The target was an enoyl-CoA hydratase, or possibly one domain of it, from a Chloroflexota bacterium. The site of interest comprised a short strand, its flanking loops and the surrounding helices. Every effect on binding described here came from predicted structures, with nothing measured at the bench.

Target sequence: MNGPAIGIGASYALACDIRIATPEAYILEAFINIGLAPDGGVSWLLPRLAGTGIAYEMFFTGKPLQAADAHRLGVINRIVPAERLEEEVRDLANQLASQPRQAVAAAKRAVIHALTSTYEEAMEFESYLQEAQAASPEFAEGVQNFLARRAKK

Starting sequence of the 64-residue minibinder: DSRPLWFAPLMLADDDDDDDDDFEFYYLIAKPDDDEFELYDADGEELDPDEVEEIFEKLFDRFR

This is the structural model for those sequences.
């Protein structure tokens, strides 16, 4: 392999919650090319996202994972043409920003906790998070908005 | 070869030390030419390298 493209930027992208890519994108974890071990948390992330077999292949050979393959594996959520990328991203960001913030945070905490838990431990943690959400102002508002929409028929 | 371009939204919960549990949105744009990227806050302002490092340290304690 060649120069300085060792994969730390890709490692940061894999640590993000959602990924949208162009058809030409790829994920590179080429630490092997300069004699390094994987860095940036990808040894934890990549097997969970793509499976251990793909992870080993990428780490041992430096082979990039092309966007089409990453999408089939569920590593990236969407492939969009480059000229639509900014629009798609802004639309998603605006949608996420409009969601109930505590509920989004709780969902993310639940997923992160579940990745290192047994099924029963994950369900217990969900119950804990849900108690807080049931008491939250955003839940009360959500119920009122739902009832208001039904009343308009 | 094709130049990669990614965009990766990141939702990071506030640090639990302070008692705010709201999260902030950040956006990562990977540059196609090399292993570089830009991270932006929700207002579209690019974060400096120390801020980027702090955010990713909070996320996964990657270098500790």
């Amino acid at each position: 392999m060649n120069g300085p493209a060792i994969g730390i930027g890709a490692s940061y992208a894999l640590a993000c919650d959602i990924r949208i890519a162009t058809p030409e994108a790829y994920i590179l974890e080429a630490f092997i090319n300069i004699g390094l071990a994987p860095d940036g948390g990808v040894s934890w992330l990549l097997p969970r996202l793509a499976g251990t077999g793909i992870a080993y292949e990428m780490f041992f050979t430096g082979k990039p994972l092309q966007a089409a393959d990453a999408h089939r594996l569920g590593v990236i959520n969407r492939i969009v043409p480059a000229e639509r990328l900014e629009e798609e991203v802004r639309d998603l960001a605006n949608q996420l920003a409009s969601q109930p913030r505590q509920a989004v945070a709780a969902a993310k905490r639940a997923v992160i906790h579940a990745l290192t838990s047994t099924y029963e431990e994950a369900m217990e943690f969900e119950s804990y998070l849900q108690e807080a959400q049931a008491a939250s102002p955003e839940f009360a508002e959500g119920v009122q908005n739902f009832l208001a929409r039904r009343a308009k028929k | 070869d094709s130049r990669p371009l990614w965009f990766a939204p990141l939702m990071l919960a506030d640090d639990d030390d302070d008692d705010d549990d709201d999260f902030e949105f950040y956006y990562l744009i990977a540059k196609p030419d090399d292993d570089e990227f830009e991270l932006y806050d929700a207002d579209g302002e690019e974060l400096d390298p120390d801020e980027v490092e702090e955010i990713f340290e909070k996320l996964f304690d990657r270098f500790r």

Edits were always in the binder, and each design was compared with the parent sequence, meaning the best one so far.

## Design 1: positions 3, 8, 23 and 25

Changing arginine 3 to asparagine, alanine 8 to tyrosine, phenylalanine 23 to lysine and phenylalanine 25 to alanine was predicted to impair binding. Neither this design nor the start docked convincingly, so contacts could not explain the difference. The edits were dropped.

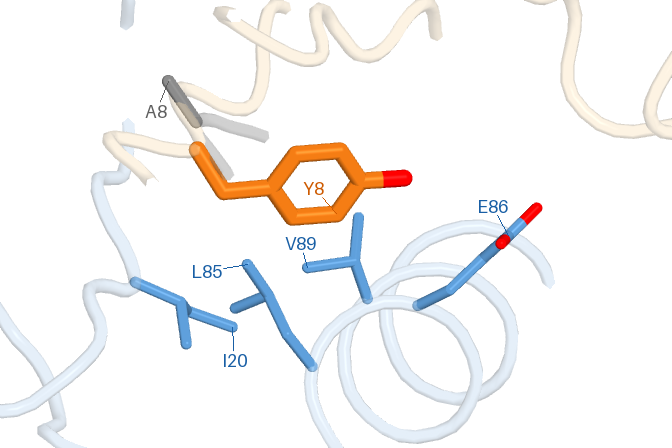
Alanine 8 to tyrosine, with the old binder overlaid on the new pose, shows the old side chain in gray, the new in orange and target Ile20, Leu85, Glu86 and Val89 in blue. Only one of the repeated predictions is pictured each time, with dashes for its possible hydrogen bonds; the discussion ignores those that don't recur across predictions.

## Design 2: positions 10 and 33

Leucine 10 to phenylalanine, with aspartate 33 to asparagine, was predicted to improve binding greatly. A credible pose appeared, with Phe10 on the binder's first strand lying against target Cys16 and Asp17. Loop residue Asn33 made no consistent contact. The broad ring may have anchored the strand, though removing a negative charge could also have helped. Both edits were kept.

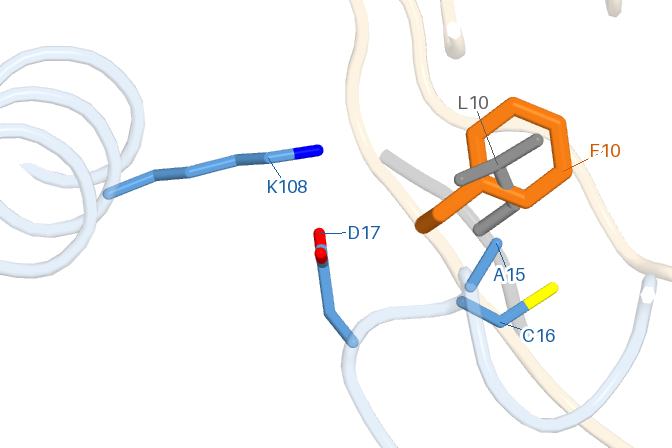
Leucine 10 to phenylalanine is shown with target Ala15, Cys16, Asp17 and Lys108.

## Design 3: positions 6, 13 and 35

Tryptophan 6 to isoleucine, alanine 13 to tyrosine and aspartate 35 to glycine together gave a design superior by the score. Trp6 had spread from target Arg19 across the Ala25 to Ile27 loop, whereas Ile6 retained only Arg19. Tyr13 newly grazed target Arg109, and Gly35 remained peripheral.

Binder Pro32 gained a backbone hydrogen bond to target Tyr26, and binder Phe23 reached target Val104, while some first-strand contacts were lost. The smaller residue at 6 may have let the binder settle differently. This became the parent sequence.

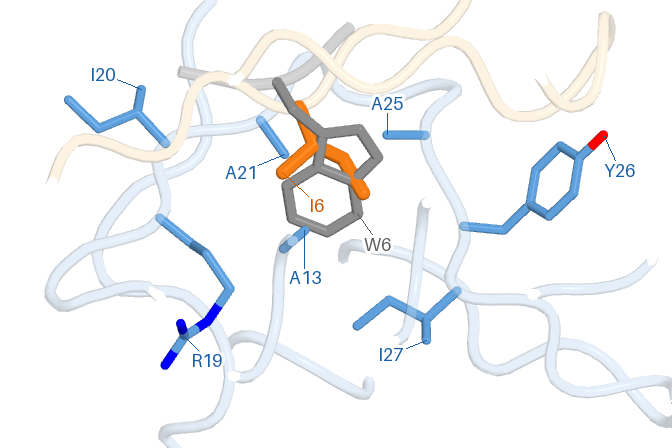
Tryptophan 6 to isoleucine is shown with target Arg19, Ala21, Tyr26 and Ile27.

## Design 4: positions 6, 9, 32 and 52

Isoleucine 6 to tyrosine, proline 9 to asparagine, proline 32 to leucine and valine 52 to methionine were predicted to destabilize the complex severely. No reliable pose remained. Pro9 had paired with the backbone at target Asp17 and Ile18, and Pro32 had rested on target Tyr26, so losing these rigid residues may have loosened both regions. None was retained.

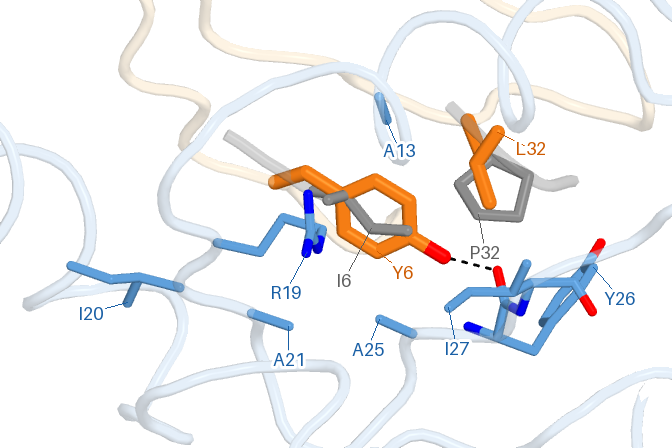
Isoleucine 6 to tyrosine and proline 32 to leucine are shown with target Arg19, Tyr26 and Ile27.

## Design 5: positions 5, 7 and 8

With leucine 5 to tyrosine, phenylalanine 7 to tyrosine and alanine 8 to glycine, the design was far inferior by the score. Docking became uncertain. Leu5 and Phe7 had paired with the backbone of target Thr22 and Ile20 while covering target Leu85 and Val89. Hydroxyls probably suited that greasy surface poorly, and glycine may have weakened the strand. The parent sequence stood.

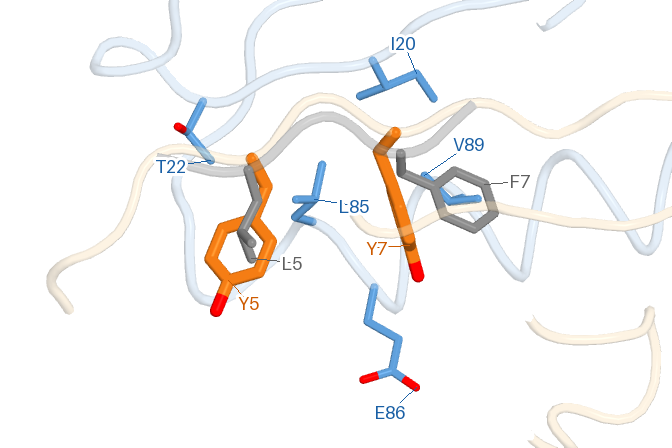
Phenylalanine 7 to tyrosine and leucine 5 to tyrosine are shown with target Ile20, Thr22, Leu85 and Val89.

## Design 6: positions 2, 4 and 30

Serine 2 to aspartate, proline 4 to glycine and alanine 30 to lysine were predicted to impair binding sharply. Gly4 hydrogen-bonded to target Thr22 but lost proline's packing on target Glu24 and Ala25. Lys30 pressed against target Gly9 and Ala10, while binder Pro32 and Asn33 lost contacts with target Tyr26, perhaps displaced by the longer side chain. The edits were discarded.

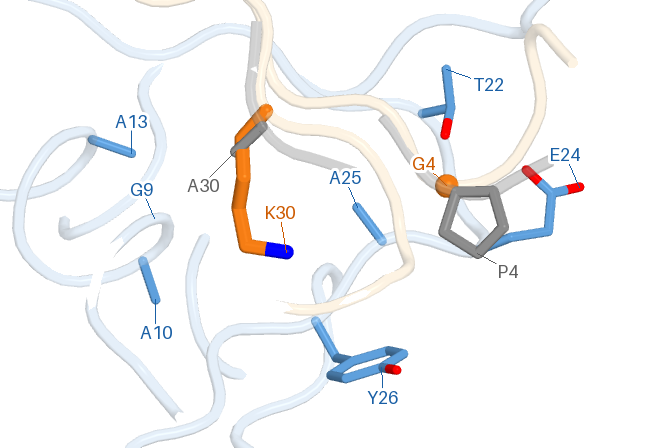
Proline 4 to glycine and alanine 30 to lysine are shown with target Gly9, Ala10, Thr22 and Tyr26.

## Design 7: positions 25 and 37

A large destabilization of the complex was predicted for phenylalanine 25 to proline with phenylalanine 37 to tyrosine. The model lacked a dependable pose. Phe25 had only brushed target Leu96, but proline has no backbone NH and may have disrupted the second strand. Phe37 had lain against target Met1, Gly9 and Tyr12. Neither edit was kept.

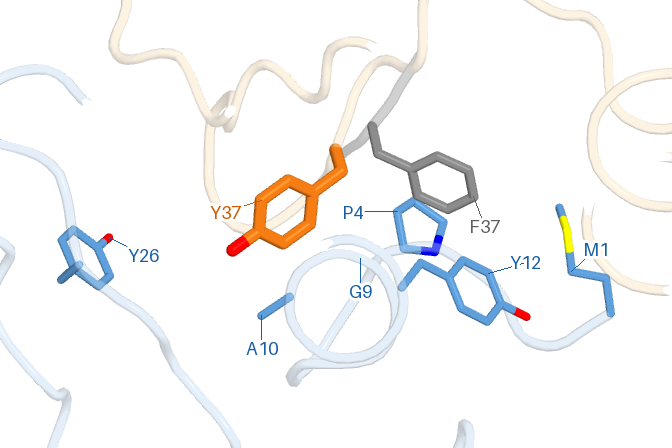
Phenylalanine 37 to tyrosine, overlaid on the earlier pose, is shown with target Met1, Gly9 and Tyr12.

## Design 8: positions 11, 23, 37 and 56

Methionine 11 to isoleucine, phenylalanine 23 to arginine, phenylalanine 37 to isoleucine and phenylalanine 56 to methionine were predicted to impair binding heavily. Ile11 kept its backbone hydrogen bonds, but positions 11 and 23 both lost target Val104, and Ile37 lost target Met1. Arg23's new hydrogen bonds to the backbone of target Leu96 and Ala97 apparently could not replace the nonpolar packing. All were dropped.

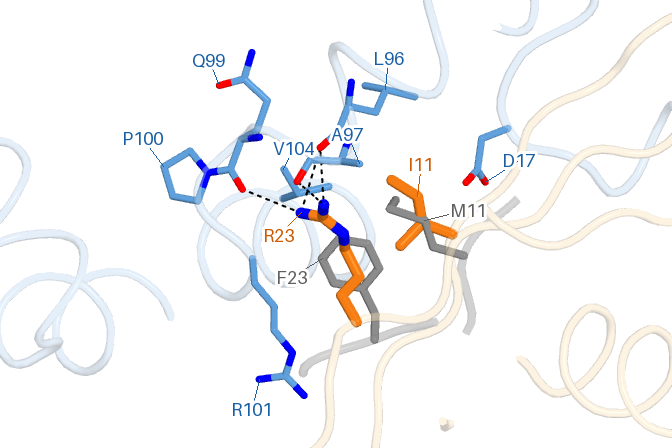
Phenylalanine 23 to arginine and methionine 11 to isoleucine are shown with target Leu96, Ala97, Arg101 and Val104.

## Design 9: positions 21 and 56

Aspartate 21 to methionine plus phenylalanine 56 to aspartate was inferior by the score. Loop residue 21 moved from target Gln102 to Arg109. On the binder's helix, Asp56 still touched target Tyr12 and added a hydrogen bond to it, but partly burying a charge may have cost more than that bond returned. The parent sequence was unchanged.

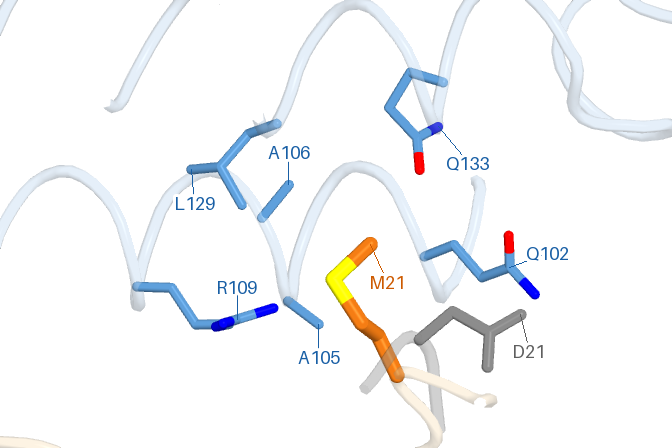
Aspartate 21 to methionine is shown with target Gln102, Ala105 and Arg109.

## Design 10: positions 9, 21 and 59

Proline 9 to lysine, aspartate 21 to lysine and leucine 59 to tryptophan were predicted to destabilize the complex greatly. As in the earlier design lacking Pro9, no trustworthy pose emerged. Lysine probably fitted poorly against target Ile18, and tryptophan may have crowded target Ala15, where Leu59 had sat. The design was set aside.

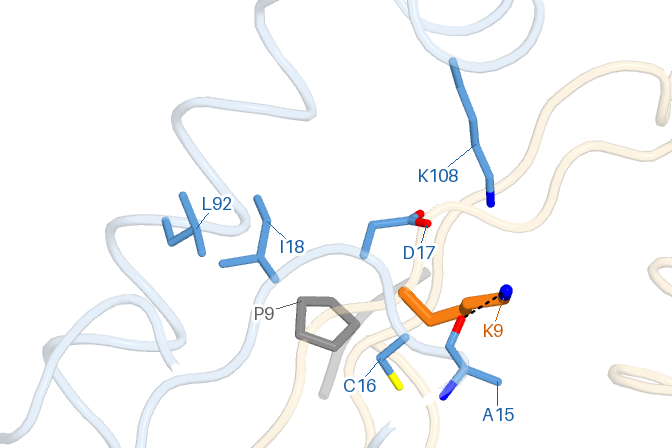
Proline 9 to lysine is shown with target Asp17, Ile18 and Leu92.

## Design 11: positions 2, 10 and 59

Serine 2 to tyrosine, phenylalanine 10 to lysine and leucine 59 to tyrosine proved far inferior by the score. The binder no longer docked reliably. Losing the ring against target Cys16 and Asp17 was a plausible cause, though extra bulk at 59 could have contributed. Nothing was carried forward.

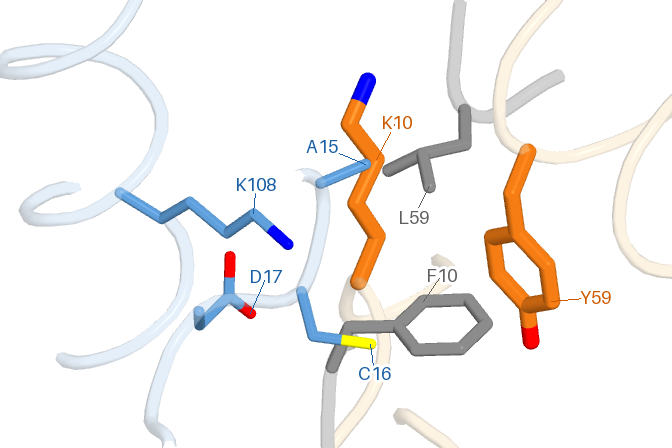
Phenylalanine 10 to lysine and leucine 59 to tyrosine are shown with target Ala15, Cys16 and Asp17.

## Design 12: positions 2 and 59

Serine 2 to phenylalanine with leucine 59 to valine was predicted to impair binding substantially. Phe2 found no stable partner, Val59 scarcely reached target Ala15, and binder Asn33 lost a hydrogen bond to target Tyr26. Valine, shorter than leucine and less suited to helices, probably filled the space poorly. Both edits were dropped.

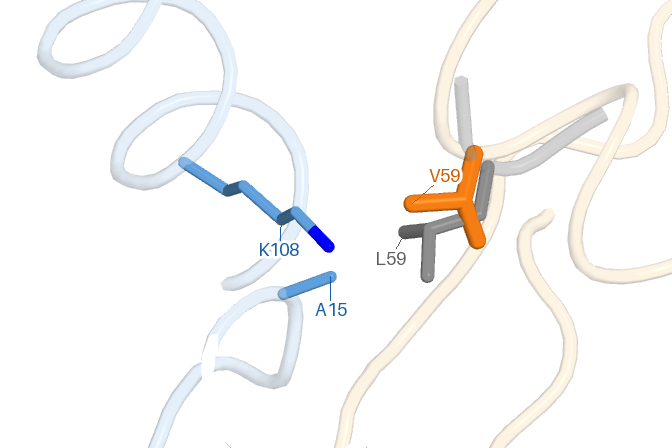
Leucine 59 to valine is shown with target Ala15 and Lys108.

## Design 13: positions 6 and 23

For isoleucine 6 to threonine and phenylalanine 23 to leucine, the prediction was a strongly destabilized complex. No convincing pose survived. Ile6 had lain against target Arg19, and Phe23 against target Arg101 and Val104, so both edits plausibly removed useful nonpolar surface. The parent sequence remained.

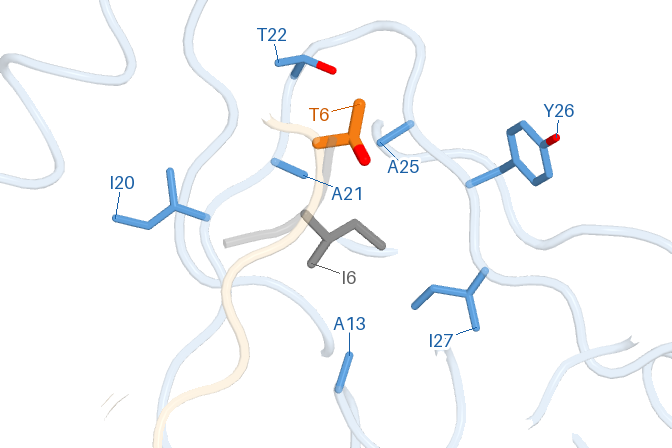
Isoleucine 6 to threonine, overlaid on the earlier pose, is shown with target Ile20, Ala21 and Ile27.

## Design 14: positions 3, 37 and 59

Arginine 3 to tyrosine, phenylalanine 37 to tyrosine and leucine 59 to isoleucine made the design much inferior by the score. Position 3 still only skimmed target Thr22, Tyr37 lost target Met1, and Ile59 hardly met target Ala15. Like valine, isoleucine branches near the backbone, which may have limited its reach. None was kept.

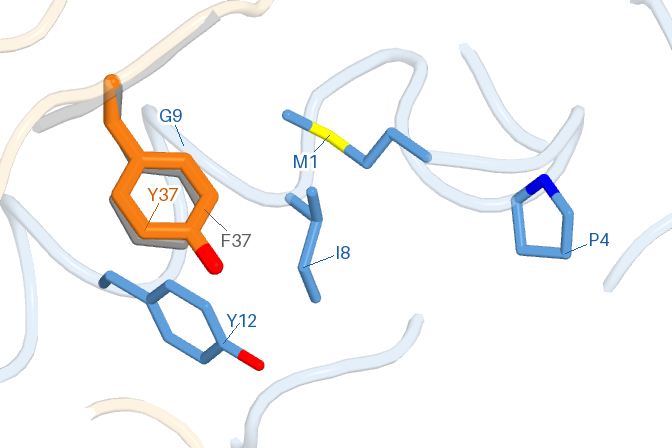
Phenylalanine 37 to tyrosine is shown with target Met1, Gly9 and Tyr12.

## Design 15: positions 56 and 62

Phenylalanine 56 to leucine with arginine 62 to glutamine was predicted to improve binding. Leu56 stayed on target Tyr12. Arg62 had leaned on target Ile112, whereas Gln62 hydrogen-bonded to target Lys108 and the backbone of target Ala15. A neutral amide probably suited the nearby lysine better than another positive charge. Binder Leu28 and Leu59 also reached target Cys16. This became the parent sequence.

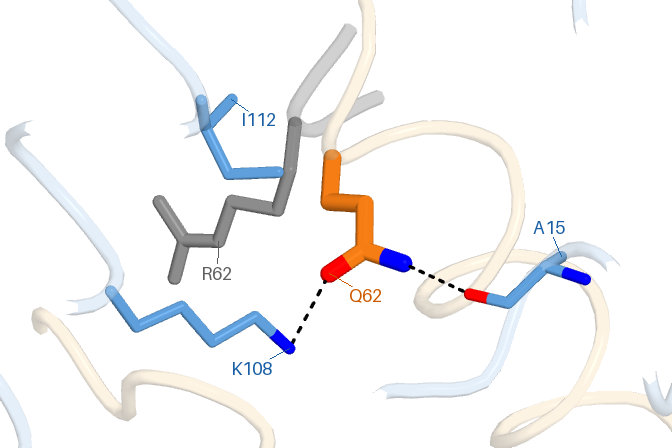
Arginine 62 to glutamine is shown with target Ala15, Lys108 and Ile112.

## Design 16: positions 11, 21, 22 and 56

Methionine 11 to phenylalanine, aspartate 21 to tryptophan, aspartate 22 to serine and leucine 56 to isoleucine were predicted to stabilize the complex. Phe11 kept its backbone hydrogen bonds and added target Ala105 to its packing. Where Asp21 had made only glancing contacts, Trp21 covered target Gln102, Ala105 and Arg109. Ser22 had no lasting contact, and Ile56 remained on target Tyr12. The two rings probably covered the target helix more fully, although neither was tested alone. All four edits were kept.

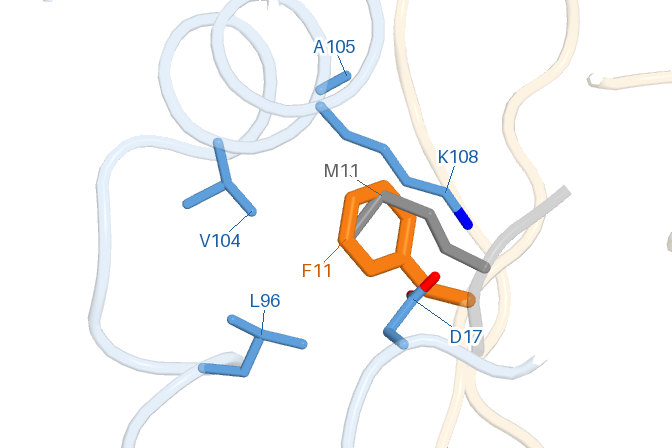
Methionine 11 to phenylalanine is shown with target Asp17, Val104, Ala105 and Lys108.

## What the predictions favored

Design 16 was the overall best, far superior to the start by the score and with a confidently modelled interface.

Final sequence: DSRPLIFAPFFLYDDDDDDDWSFEFYYLIAKPNDGEFELYDADGEELDPDEVEEIIEKLFDQFR

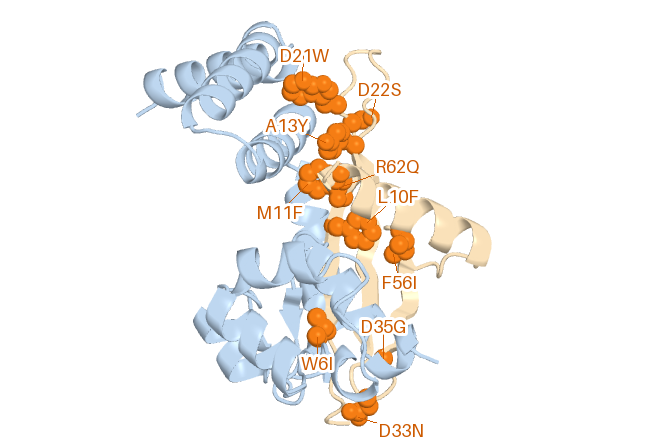
The final complex shows the target in pale blue, the binder in pale orange and side chains differing from the start as orange spheres.

The predictions favored a binder strand pairing with the target backbone from Asp17 to Thr22. Binder Leu5, Phe7 and Pro9 laid nonpolar side chains on target Leu85, Val89 and Ile18, with Ile6 against target Arg19 and Phe10 against target Cys16. Aromatics at binder positions 11, 13, 21 and 23 covered the target helix from Arg101 to Arg109.

Around target Tyr12 and Ala15, the models preferred binder Phe37, leucine or isoleucine at 56, Leu59 and Phe63, with neutral Gln62 bonding to target Lys108. Binder Pro4, Pro32 and Asn33 held target Tyr26.

Since edits always came in groups, these preferences remained inferences. The predictions argued against replacing the interface prolines, putting charges at binder positions 10, 23 or 56, adding hydroxyls at 7 or 37, and substituting either aromatics or beta-branched residues for Leu59.